# Notebook: a nanobody on a bacterial ferredoxin-type domain

The target was a 4Fe-4S ferredoxin-type domain-containing protein from Bacteria, and the binder was a nanobody (VHH). Domains of this family use cysteines to hold iron-sulfur clusters.

Target sequence: MKNKTAKPKIDIERCKGCLLCVSVCPGKALALSGELNERGLRYVILKDTDKCTGCGMCALVCPDCAIEIKS

Starting nanobody: QVQLVESGGGSVQAGGSLRLSCAASGSISSIDLLAWFRQAPGKGREGVAVIDRRTRYADAVKGRFTISQDNAKNTLYLQMNSLKPEDTAMYYCAAWNFEYDSSGNYLHLLEEYWGQGTQVTVSS

The two are predicted to dock like this:
């Protein structure tokens, strides 16, 4: 492994599926789930881990503070 | 259509301060999301600070950097205090406009703009 890349961890119960993070993701690594959380809302998942550059923008933009960047 | 040009970069000793500017050719008061990114040599690009109605910062810069905008001058700023060698990078500003429905729900990305970057070098 050449580099450690910090990855988003989504709190699925805080996420309301607004898709802002998906739109700003430079690697297009995020997507809306096909499933519902306990509030009945779709939430965002890290669909393609290999496309994530570790930029952290998704965590910065999330209005619900649902995303944490973890290594 | 908006064009972004960064300036204010340079070399500074650790502990010093710099103020980066991002001049826009169009009105920035109509932009939904403004941000600063940075990229160090050999590393991935990372988000630094974001402003829409609120400001948000990467953990590595909280308490040291301040993002702001001056709508009269169509300029986005990044005030960088207590600089560290780890802050050495090319700094980019970026802007996004989104389309929303009548209920205020996000629909899709309309426009995305990036500047060319300004270099910041912090020596110990």
């Amino acid at each position: 492994m050449k580099n450690k890349t910090a990855k988003p961890k989504i709190d699925i119960e805080r996420c309301k599926g607004c898709l802002l993070c998906v739109s700003v993701c430079p690697g297009k690594a995020l997507a809306l789930s096909g499933e519902l959380n306990e509030r009945g809302l779709r939430y965002v998942i890290l669909k393609d881990t290999d496309k994530c550059t570790g930029c952290g923008m998704c965590a910065l933009v999330c209005p619900d503070c649902a995303i944490e960047i973890k290594s | 259509q908006v064009q972004l040009v960064e300036s204010g970069g340079g070399s500074v000793q650790a502990g010093g301060s710099l103020r980066l500017s991002c001049a826009a050719s169009g009105s920035i008061s109509s932009i939904d999301l403004l941000a600063w990114f940075r990229q160090a040599p050999g590393k991935g690009r990372e988000g630094v600070a974001v402003i829409d109605r609120r400001t948000r910062y990467a953990d590595a810069v909280k308490g040291r950097f301040t993002i702001s905008q001056d709508n009269a001058k169509n300029t986005l700023y990044l005030q960088m205090n207590s600089l560290k060698p780890e802050d050495t990078a090319m700094y980019y500003c970026a802007a996004w406009n989104f389309e929303y429905d009548s209920s205020g729900n996000y629909l899709h990305l309309l426009e995305e703009y990036w500047g060319q970057g300004t270099q910041v070098t912090v020596s110990s």

Numbering is sequential along each chain as shown, so it does not follow antibody numbering schemes. Every pose and every outcome below was predicted by computation; nothing was measured in an assay.

In the starting model the nanobody sat on a mostly greasy surface of the target. From CDR1, A35 packed on the target's M57. From the framework, F37 packed on C55 and M57, E46 packed on C55, and G47 made a backbone-to-backbone H-bond with C55. From CDR2, V50 lay against M57, L60 and V61, while the side chain of R56 packed on L60 and H-bonded to its backbone. From CDR3, W96 covered V24 and M57, F98 packed on L20, and Y106 packed on L19 and H-bonded to S23.

Each variant below was built on the best design so far, called the parent. An edit was carried forward only when its variant became the new parent.

## 1. Y106P with L107V

Both edits fell in CDR3. In the parent, Y106 packed on the target's L19 and H-bonded to S23, while its neighbor L107 had no steady contact.

The variant was a better predicted binder and became the new parent. P106 now packed on the target's C18 and L20 and made a backbone-to-backbone H-bond with L19, and V107 touched L19 lightly. Nearby, the binder's L109 came to rest on S23, although V50 and W96 both let go of M57. A compact, nonpolar proline probably suited this greasy stretch, but the two edits were not separated.

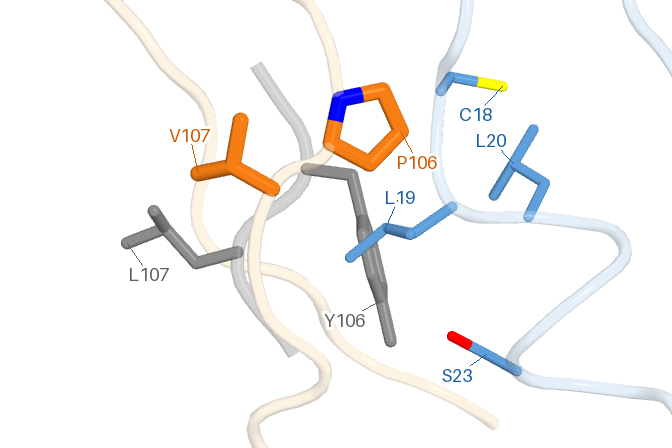
Y106P and L107V near the target's C18, L19, L20 and S23, with the old side chains in gray, the new ones in orange and the target in blue. In every panel, a dashed line is a polar contact in that particular model; the text counts only contacts that most of the models share.

## 2. L109R with E112D

Both edits fell late in CDR3, beside the target's S23. L109 packed on that serine, and E112 only grazed it.

The variant was disfavored by the calculation, and the parent stayed. The model did not settle on a trustworthy pose, so no new contacts can be described. L109R replaced a greasy side chain with a long, charged one, while E112D kept the charge and shortened the side chain. Either change might have disturbed the loop.

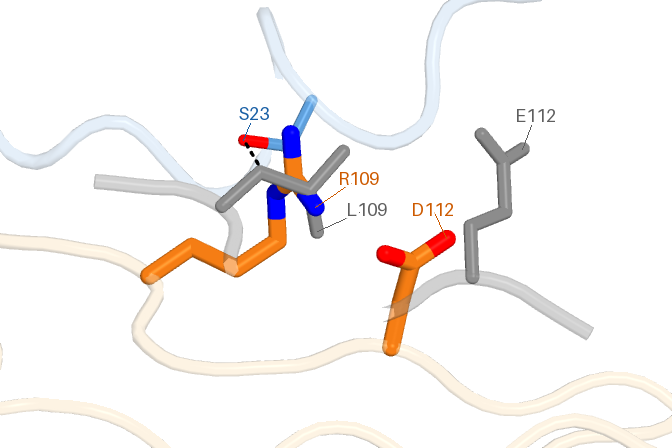
L109R and E112D, drawn with the target's S23.

## 3. D52W with L109R

D52, in CDR2, had no steady contact with the target. L109, in CDR3, still packed on S23.

This variant was expected to reduce affinity, and neither edit was kept. Yet the pose showed new contacts: W52 packed on the target's L20, and the side chain of R109 H-bonded to the backbone of S23 while still packing on that residue. E46 regained C55 and V50 regained M57. The visible cost was the backbone H-bond between P106 and L19. That loss may have mattered, but the contacts alone do not explain the result.

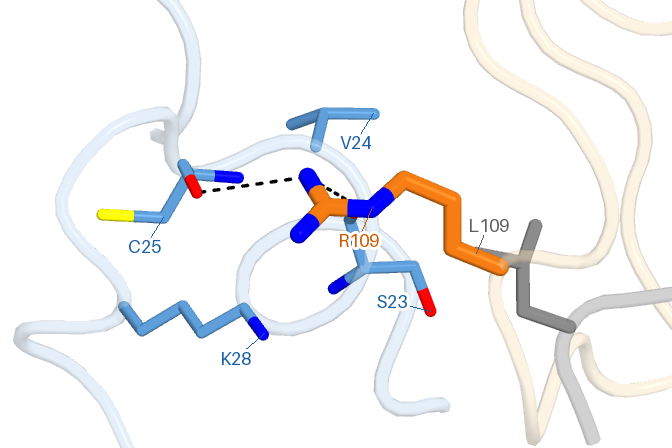
L109R, drawn with the target's S23, V24, C25 and K28.

## 4. R56K with P106H

In this parent, R56 of CDR2 made only light contact with the target's A59, L60, C62 and C65. P106 of CDR3 packed on C18 and L20 and held its backbone H-bond with L19.

The calculation saw essentially no change, and the parent was retained. The side chain of K56 packed on L60 and H-bonded to its backbone. H106 packed on L19, and its side chain H-bonded to the backbone of G17. W96 returned to M57, E46 to C55, and V107 made a backbone-to-backbone H-bond with C18, but L109 lost S23. The new polar contacts may simply have offset the lost packing.

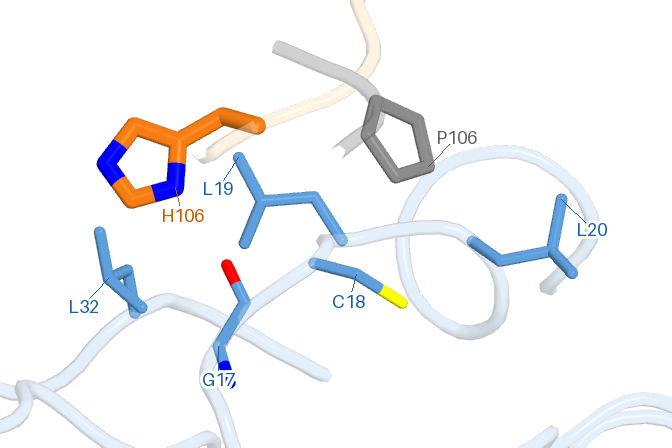
P106H, drawn with the target's G17, C18, L19, L20 and L32.

## 5. V50M with L109R

V50, in CDR2, packed on the target's L60 and V61. L109 packed on S23 from CDR3.

The variant was a far poorer predicted binder, and the parent stood. No dependable pose emerged, so the fate of either side chain is unknown. Methionine is greasy like valine but longer and more flexible, and may have fitted poorly in a space that valine filled. L109R came along in the same variant, so the blame cannot be assigned.

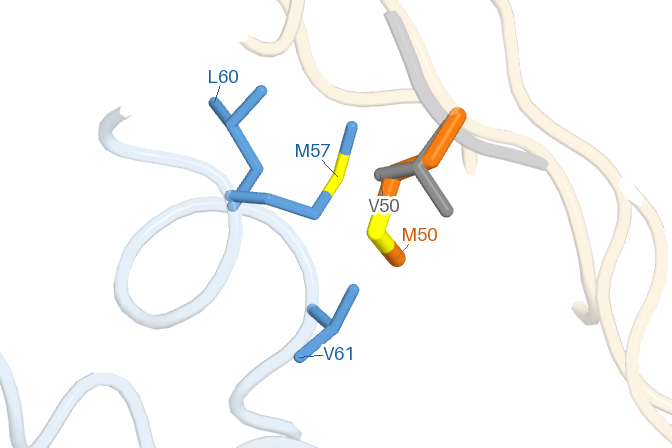
V50M laid onto the parent's pose, with the target's M57, L60 and V61.

## 6. L33P with W96L

L33, in CDR1, packed on the target's V61. W96, in CDR3, packed on V24.

The calculation strongly disfavored this variant, and both edits were dropped. Again the pose was too uncertain to read. Proline restricts the backbone, and leucine offers much less surface than tryptophan, so the pair may have cost the binder both loop shape and greasy cover. Which edit did more harm cannot be told.

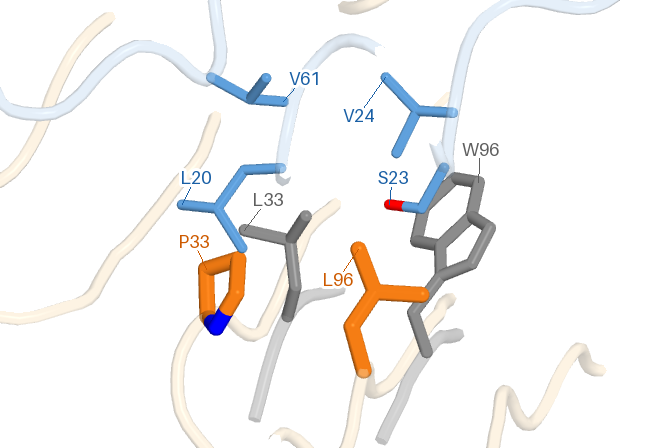
L33P and W96L, drawn with the target's L20, S23, V24 and V61.

## 7. R54I with A58I

Both edits were in CDR2, where the old side chains had little to do: R54 grazed the target's P63, and A58 grazed L60.

Predicted affinity was about level with the parent's, so the parent was kept. I54 had no steady contact, and I58 made light contact with C55 and L60. Elsewhere the interface was reshuffled. V50 swapped L60 for M57 and W96 gained S23, while the backbone H-bonds from G47 to C55 and from P106 to L19 disappeared. Added greasy bulk apparently brought little when it did not pack firmly.

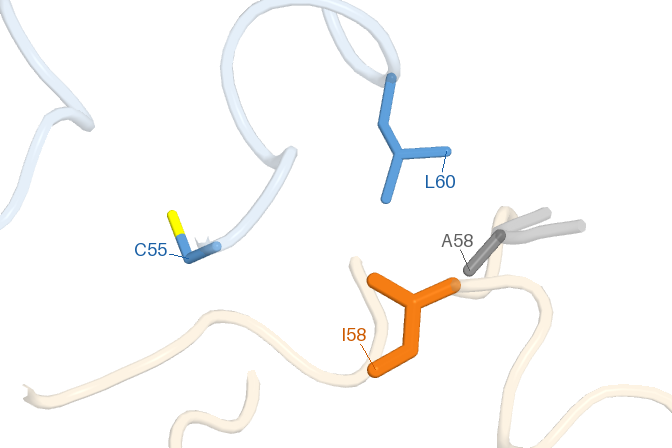
A58I, drawn with the target's C55 and L60.

## 8. A58S with N105D

A58, in CDR2, grazed the target's L60. N105, in CDR3, packed on K16.

The variant scarcely moved the prediction, and the parent remained in place. S58 touched L60 as lightly as alanine had. D105 still packed on K16 and now formed a salt bridge with it, as expected when a negative side chain meets a positive one. That charge pair brought no clear predicted gain in this pairing, perhaps because it lay at a solvent-exposed spot.

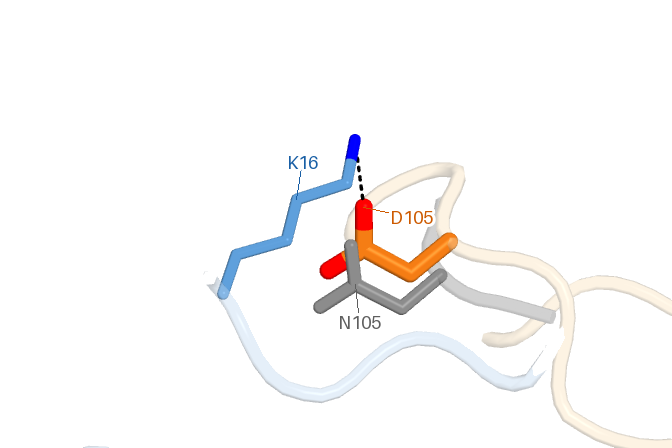
N105D, drawn with the target's K16.

## 9. V107L with E112D

V107 and E112, both in CDR3, made only light contacts, the first with the target's L19 and the second with S23. V107L restored the leucine of the starting design, now beside P106.

The variant was expected to reduce affinity, and the parent was unchanged. The model gave no reliable pose. Leucine is bulkier than valine and may have crowded the loop, but E112D could equally have contributed.

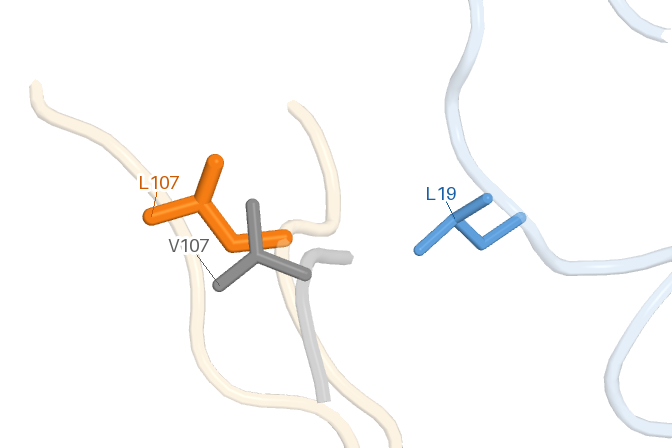
V107L, drawn with the target's L19.

## 10. R56W with Y57L

These neighbors sat in CDR2. R56 lightly touched the target's A59, L60, C62 and C65, and Y57 lightly touched L60.

Here the variant was a far poorer predicted binder, and neither edit went forward. With no confident placement for either new side chain, the contacts offer no explanation. Trading a charged residue for a large aromatic one, next to a tyrosine turned into leucine, may have upset the loop.

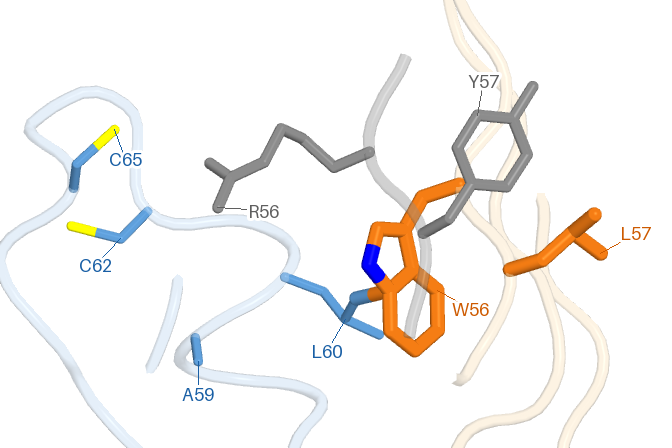
R56W and Y57L, drawn with the target's A59, L60, C62 and C65.

## 11. L33M with F98W

L33, in CDR1, packed on the target's V61. F98, in CDR3, packed on L20 and S23.

The calculation ranked the variant about even with the parent, which was kept. M33 stayed on V61. W98 held L20 and S23, reached V24 and added an H-bond to S23, while V50 picked up M57. Against this, P106 lost its backbone H-bond with L19. Both replacements were greasy and large enough to preserve the original packing, which probably explains why little was lost.

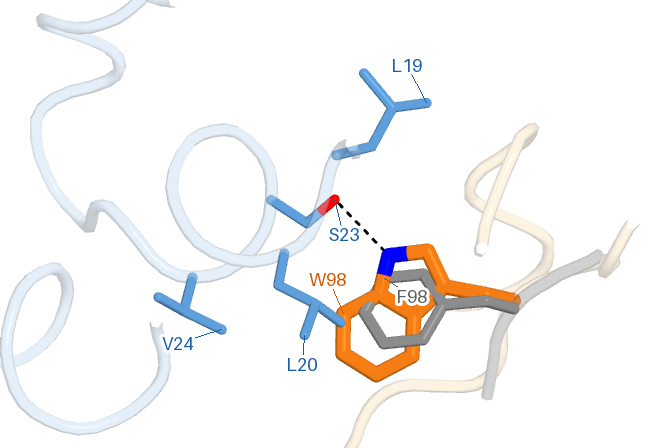
F98W, drawn with the target's L19, L20, S23 and V24.

## 12. Y57M with A58T

Both edits were in CDR2, and both old side chains, Y57 and A58, only grazed the target's L60.

The variant was favored by the calculation and became the new parent, carrying M57 and T58 along with P106 and V107. The binder's M57 still touched L60 lightly, but T58 now packed on it. R45 gained P26, E46 gained C55, and V50 gained the target's M57, while G47 lost its backbone H-bond with C55 and L109 lost its packing on S23. Threonine's extra methyl group, compared with serine, may have helped it pack on L60, though Y57M shares any credit.

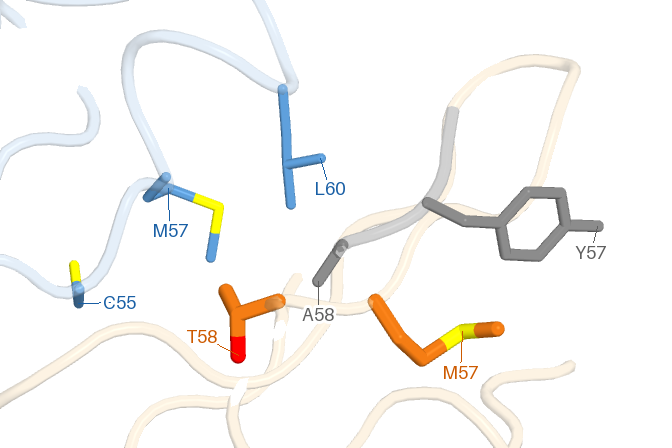
A58T and Y57M, drawn with the target's C55, M57 and L60.

## 13. T58S with F98L

T58, in CDR2, packed on the target's L60. F98, in CDR3, packed on L20 and S23.

The variant was a poorer predicted binder, so the parent held. S58 and L98 made only light contact, with L60 and L20 respectively. The whole pose shifted: F37 and R45 left P26, and the side chain of W96 lost an H-bond to the backbone of S23. Both edits removed greasy surface, a likely shared cause.

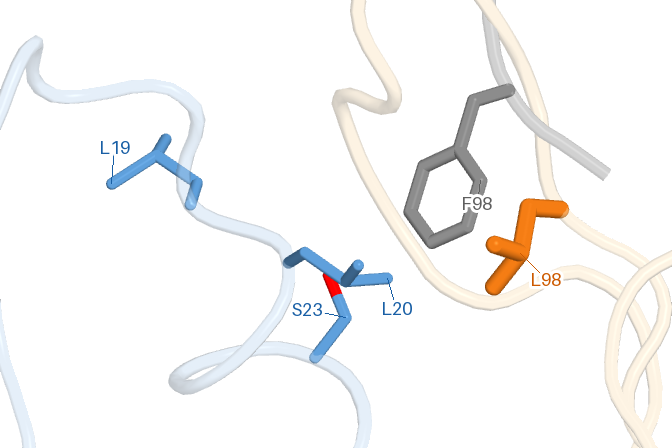
F98L, drawn with the target's L19, L20 and S23.

## 14. R56Q with N105D

In the current parent, R56 of CDR2 packed on the target's L60, and its side chain H-bonded to that residue's backbone. N105 of CDR3 packed on K16.

The calculation disfavored the variant, and the parent stayed. Q56 had no steady contact, and T58 also came off L60, although D59 moved onto it. D105 again packed on K16 and formed a salt bridge. Losing the longer arginine's hold on L60 probably outweighed the added charge pair.

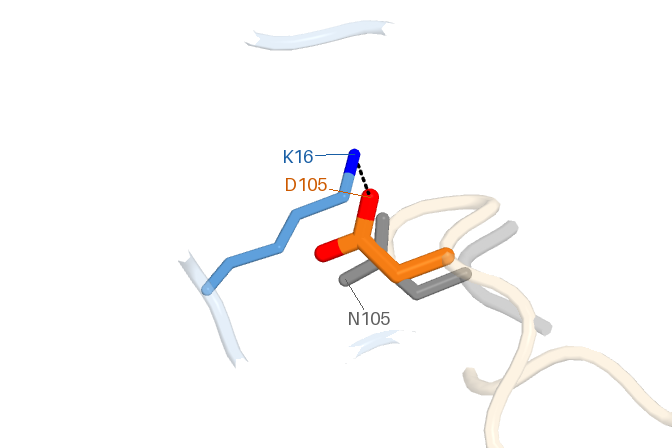
N105D in this parent, drawn with the target's K16.

## 15. N105S with L109I

Both edits were in CDR3. N105 packed on the target's K16, and L109 now only brushed L19 and S23.

The variant was expected to reduce affinity, and it was set aside. Yet S105 still packed on K16, and I109 packed on S23 more firmly than leucine had. The contacts do not account for the drop.

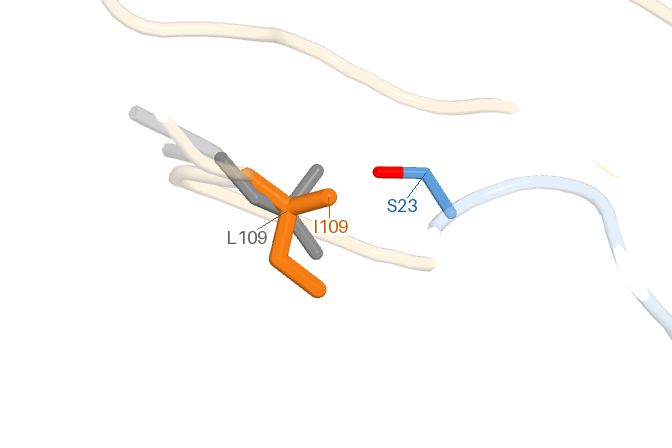
L109I, drawn with the target's S23.

## 16. A35I with T58P

A35, in CDR1, lightly touched the target's M57. T58, in CDR2, packed on L60.

This variant, too, was a poorer predicted binder, and the parent was retained. I35 packed on both V24 and M57, a local gain, but P58 only grazed L60 and E46 lost C55. Weaker packing around CDR2 may have outweighed the better contact at position 35.

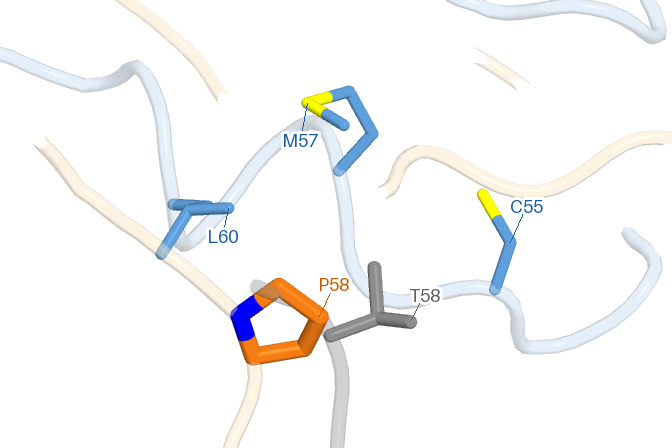
T58P, drawn with the target's C55, M57 and L60.

## 17. V50A with R56I

Both edits were in CDR2. V50 packed on the target's M57, L60 and V61, while R56 packed on L60 and its side chain H-bonded to the backbone there.

The calculation disfavored the variant, leaving the parent in place. A50 kept only M57, and I56 had no steady contact. T58 also left L60, with D59 packing there instead. The smaller alanine and the nonpolar isoleucine together probably gave up too much of the hold on L60.

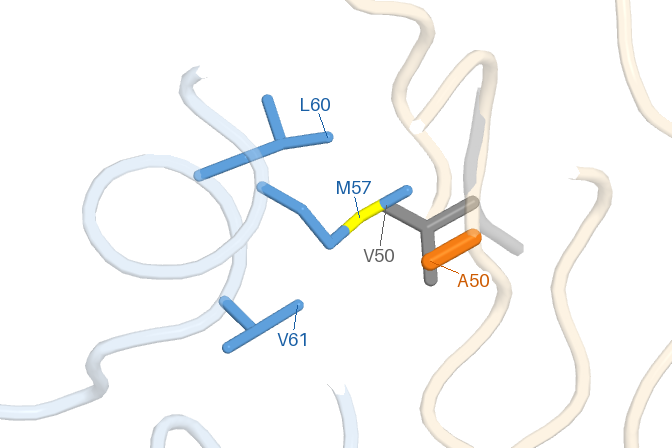
V50A, drawn with the target's M57, L60 and V61.

## 18. D52W with N105Y

D52, in CDR2, had no steady contact with the target. N105, in CDR3, packed on K16.

The variant was a far better predicted binder and became the new parent. W52 packed on the target's L20, V61 and P63. Y105 packed on K16, C18, P63 and D64, and H-bonded to D64. L33 gained V24 and V61, while V50 lost V61, T58 lost L60 and F98 lost S23. Two broad aromatic side chains probably covered the greasy surface far better than the small polar ones they replaced. Their separate shares are unknown.

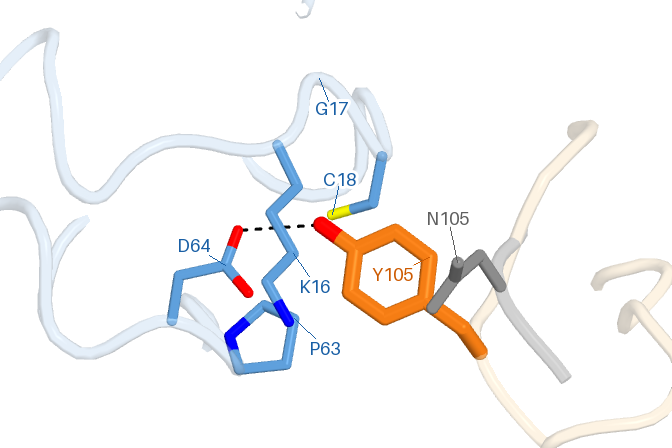
N105Y, drawn with the target's K16, G17, C18, P63 and D64.

## The final design

The last variant was the best overall, and was ranked far ahead of the starting design. It combined D52W, Y57M, A58T, N105Y, Y106P and L107V. Confidence in its predicted interface was moderate.

Final nanobody: QVQLVESGGGSVQAGGSLRLSCAASGSISSIDLLAWFRQAPGKGREGVAVIWRRTRMTDAVKGRFTISQDNAKNTLYLQMNSLKPEDTAMYYCAAWNFEYDSSGYPVHLLEEYWGQGTQVTVSS

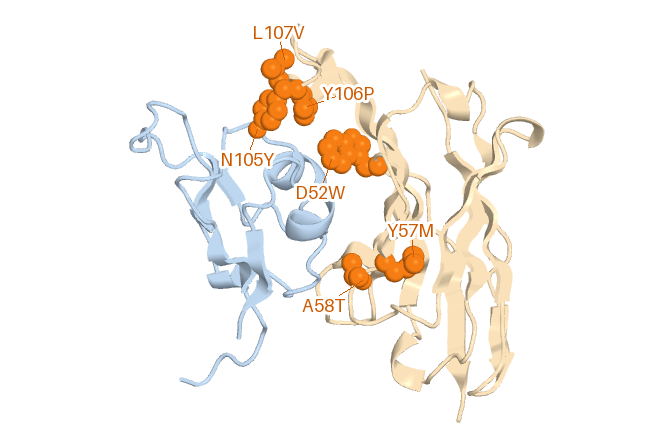
The whole final complex, with the target in pale blue, the binder in pale orange and the side chains that differ from the start as orange spheres.

## What this target wants from a binder

The predictions favor a broad, mostly greasy binder surface with a few well-placed polar contacts. In the final model, W52 covers the target's L20, V61 and P63, while Y105 spans K16 to D64. Large aromatics are favored at both positions as a pair. W52 alongside R109 fared worse, so tryptophan there is no guarantee. At 105, a salt bridge to K16 never brought a predicted gain.

Around M57, L60 and V61, position 50 appears to want valine: methionine and alanine both appeared in poorer variants. At 56, arginine is the safest choice. Lysine, in a paired variant, held level, whereas tryptophan, glutamine and isoleucine all came with losses. Threonine at 58 arrived with a gain, and changing it to serine or proline accompanied losses.

In CDR3, the predictions favor keeping large aromatics at 96 and 98, where leucine accompanied losses, though tryptophan at 98 was tolerated. Proline at 106 with valine at 107 suits the stretch from C18 to L20. At 33, a greasy leucine or methionine looks acceptable, and proline looks risky.

The predictions advise against arginine at 109, which appeared only in poorer variants, and against shortening E112 to aspartate. Because every variant carried paired edits, these remain leads rather than proven single-residue effects. Gaining a contact was also no assurance of a better prediction.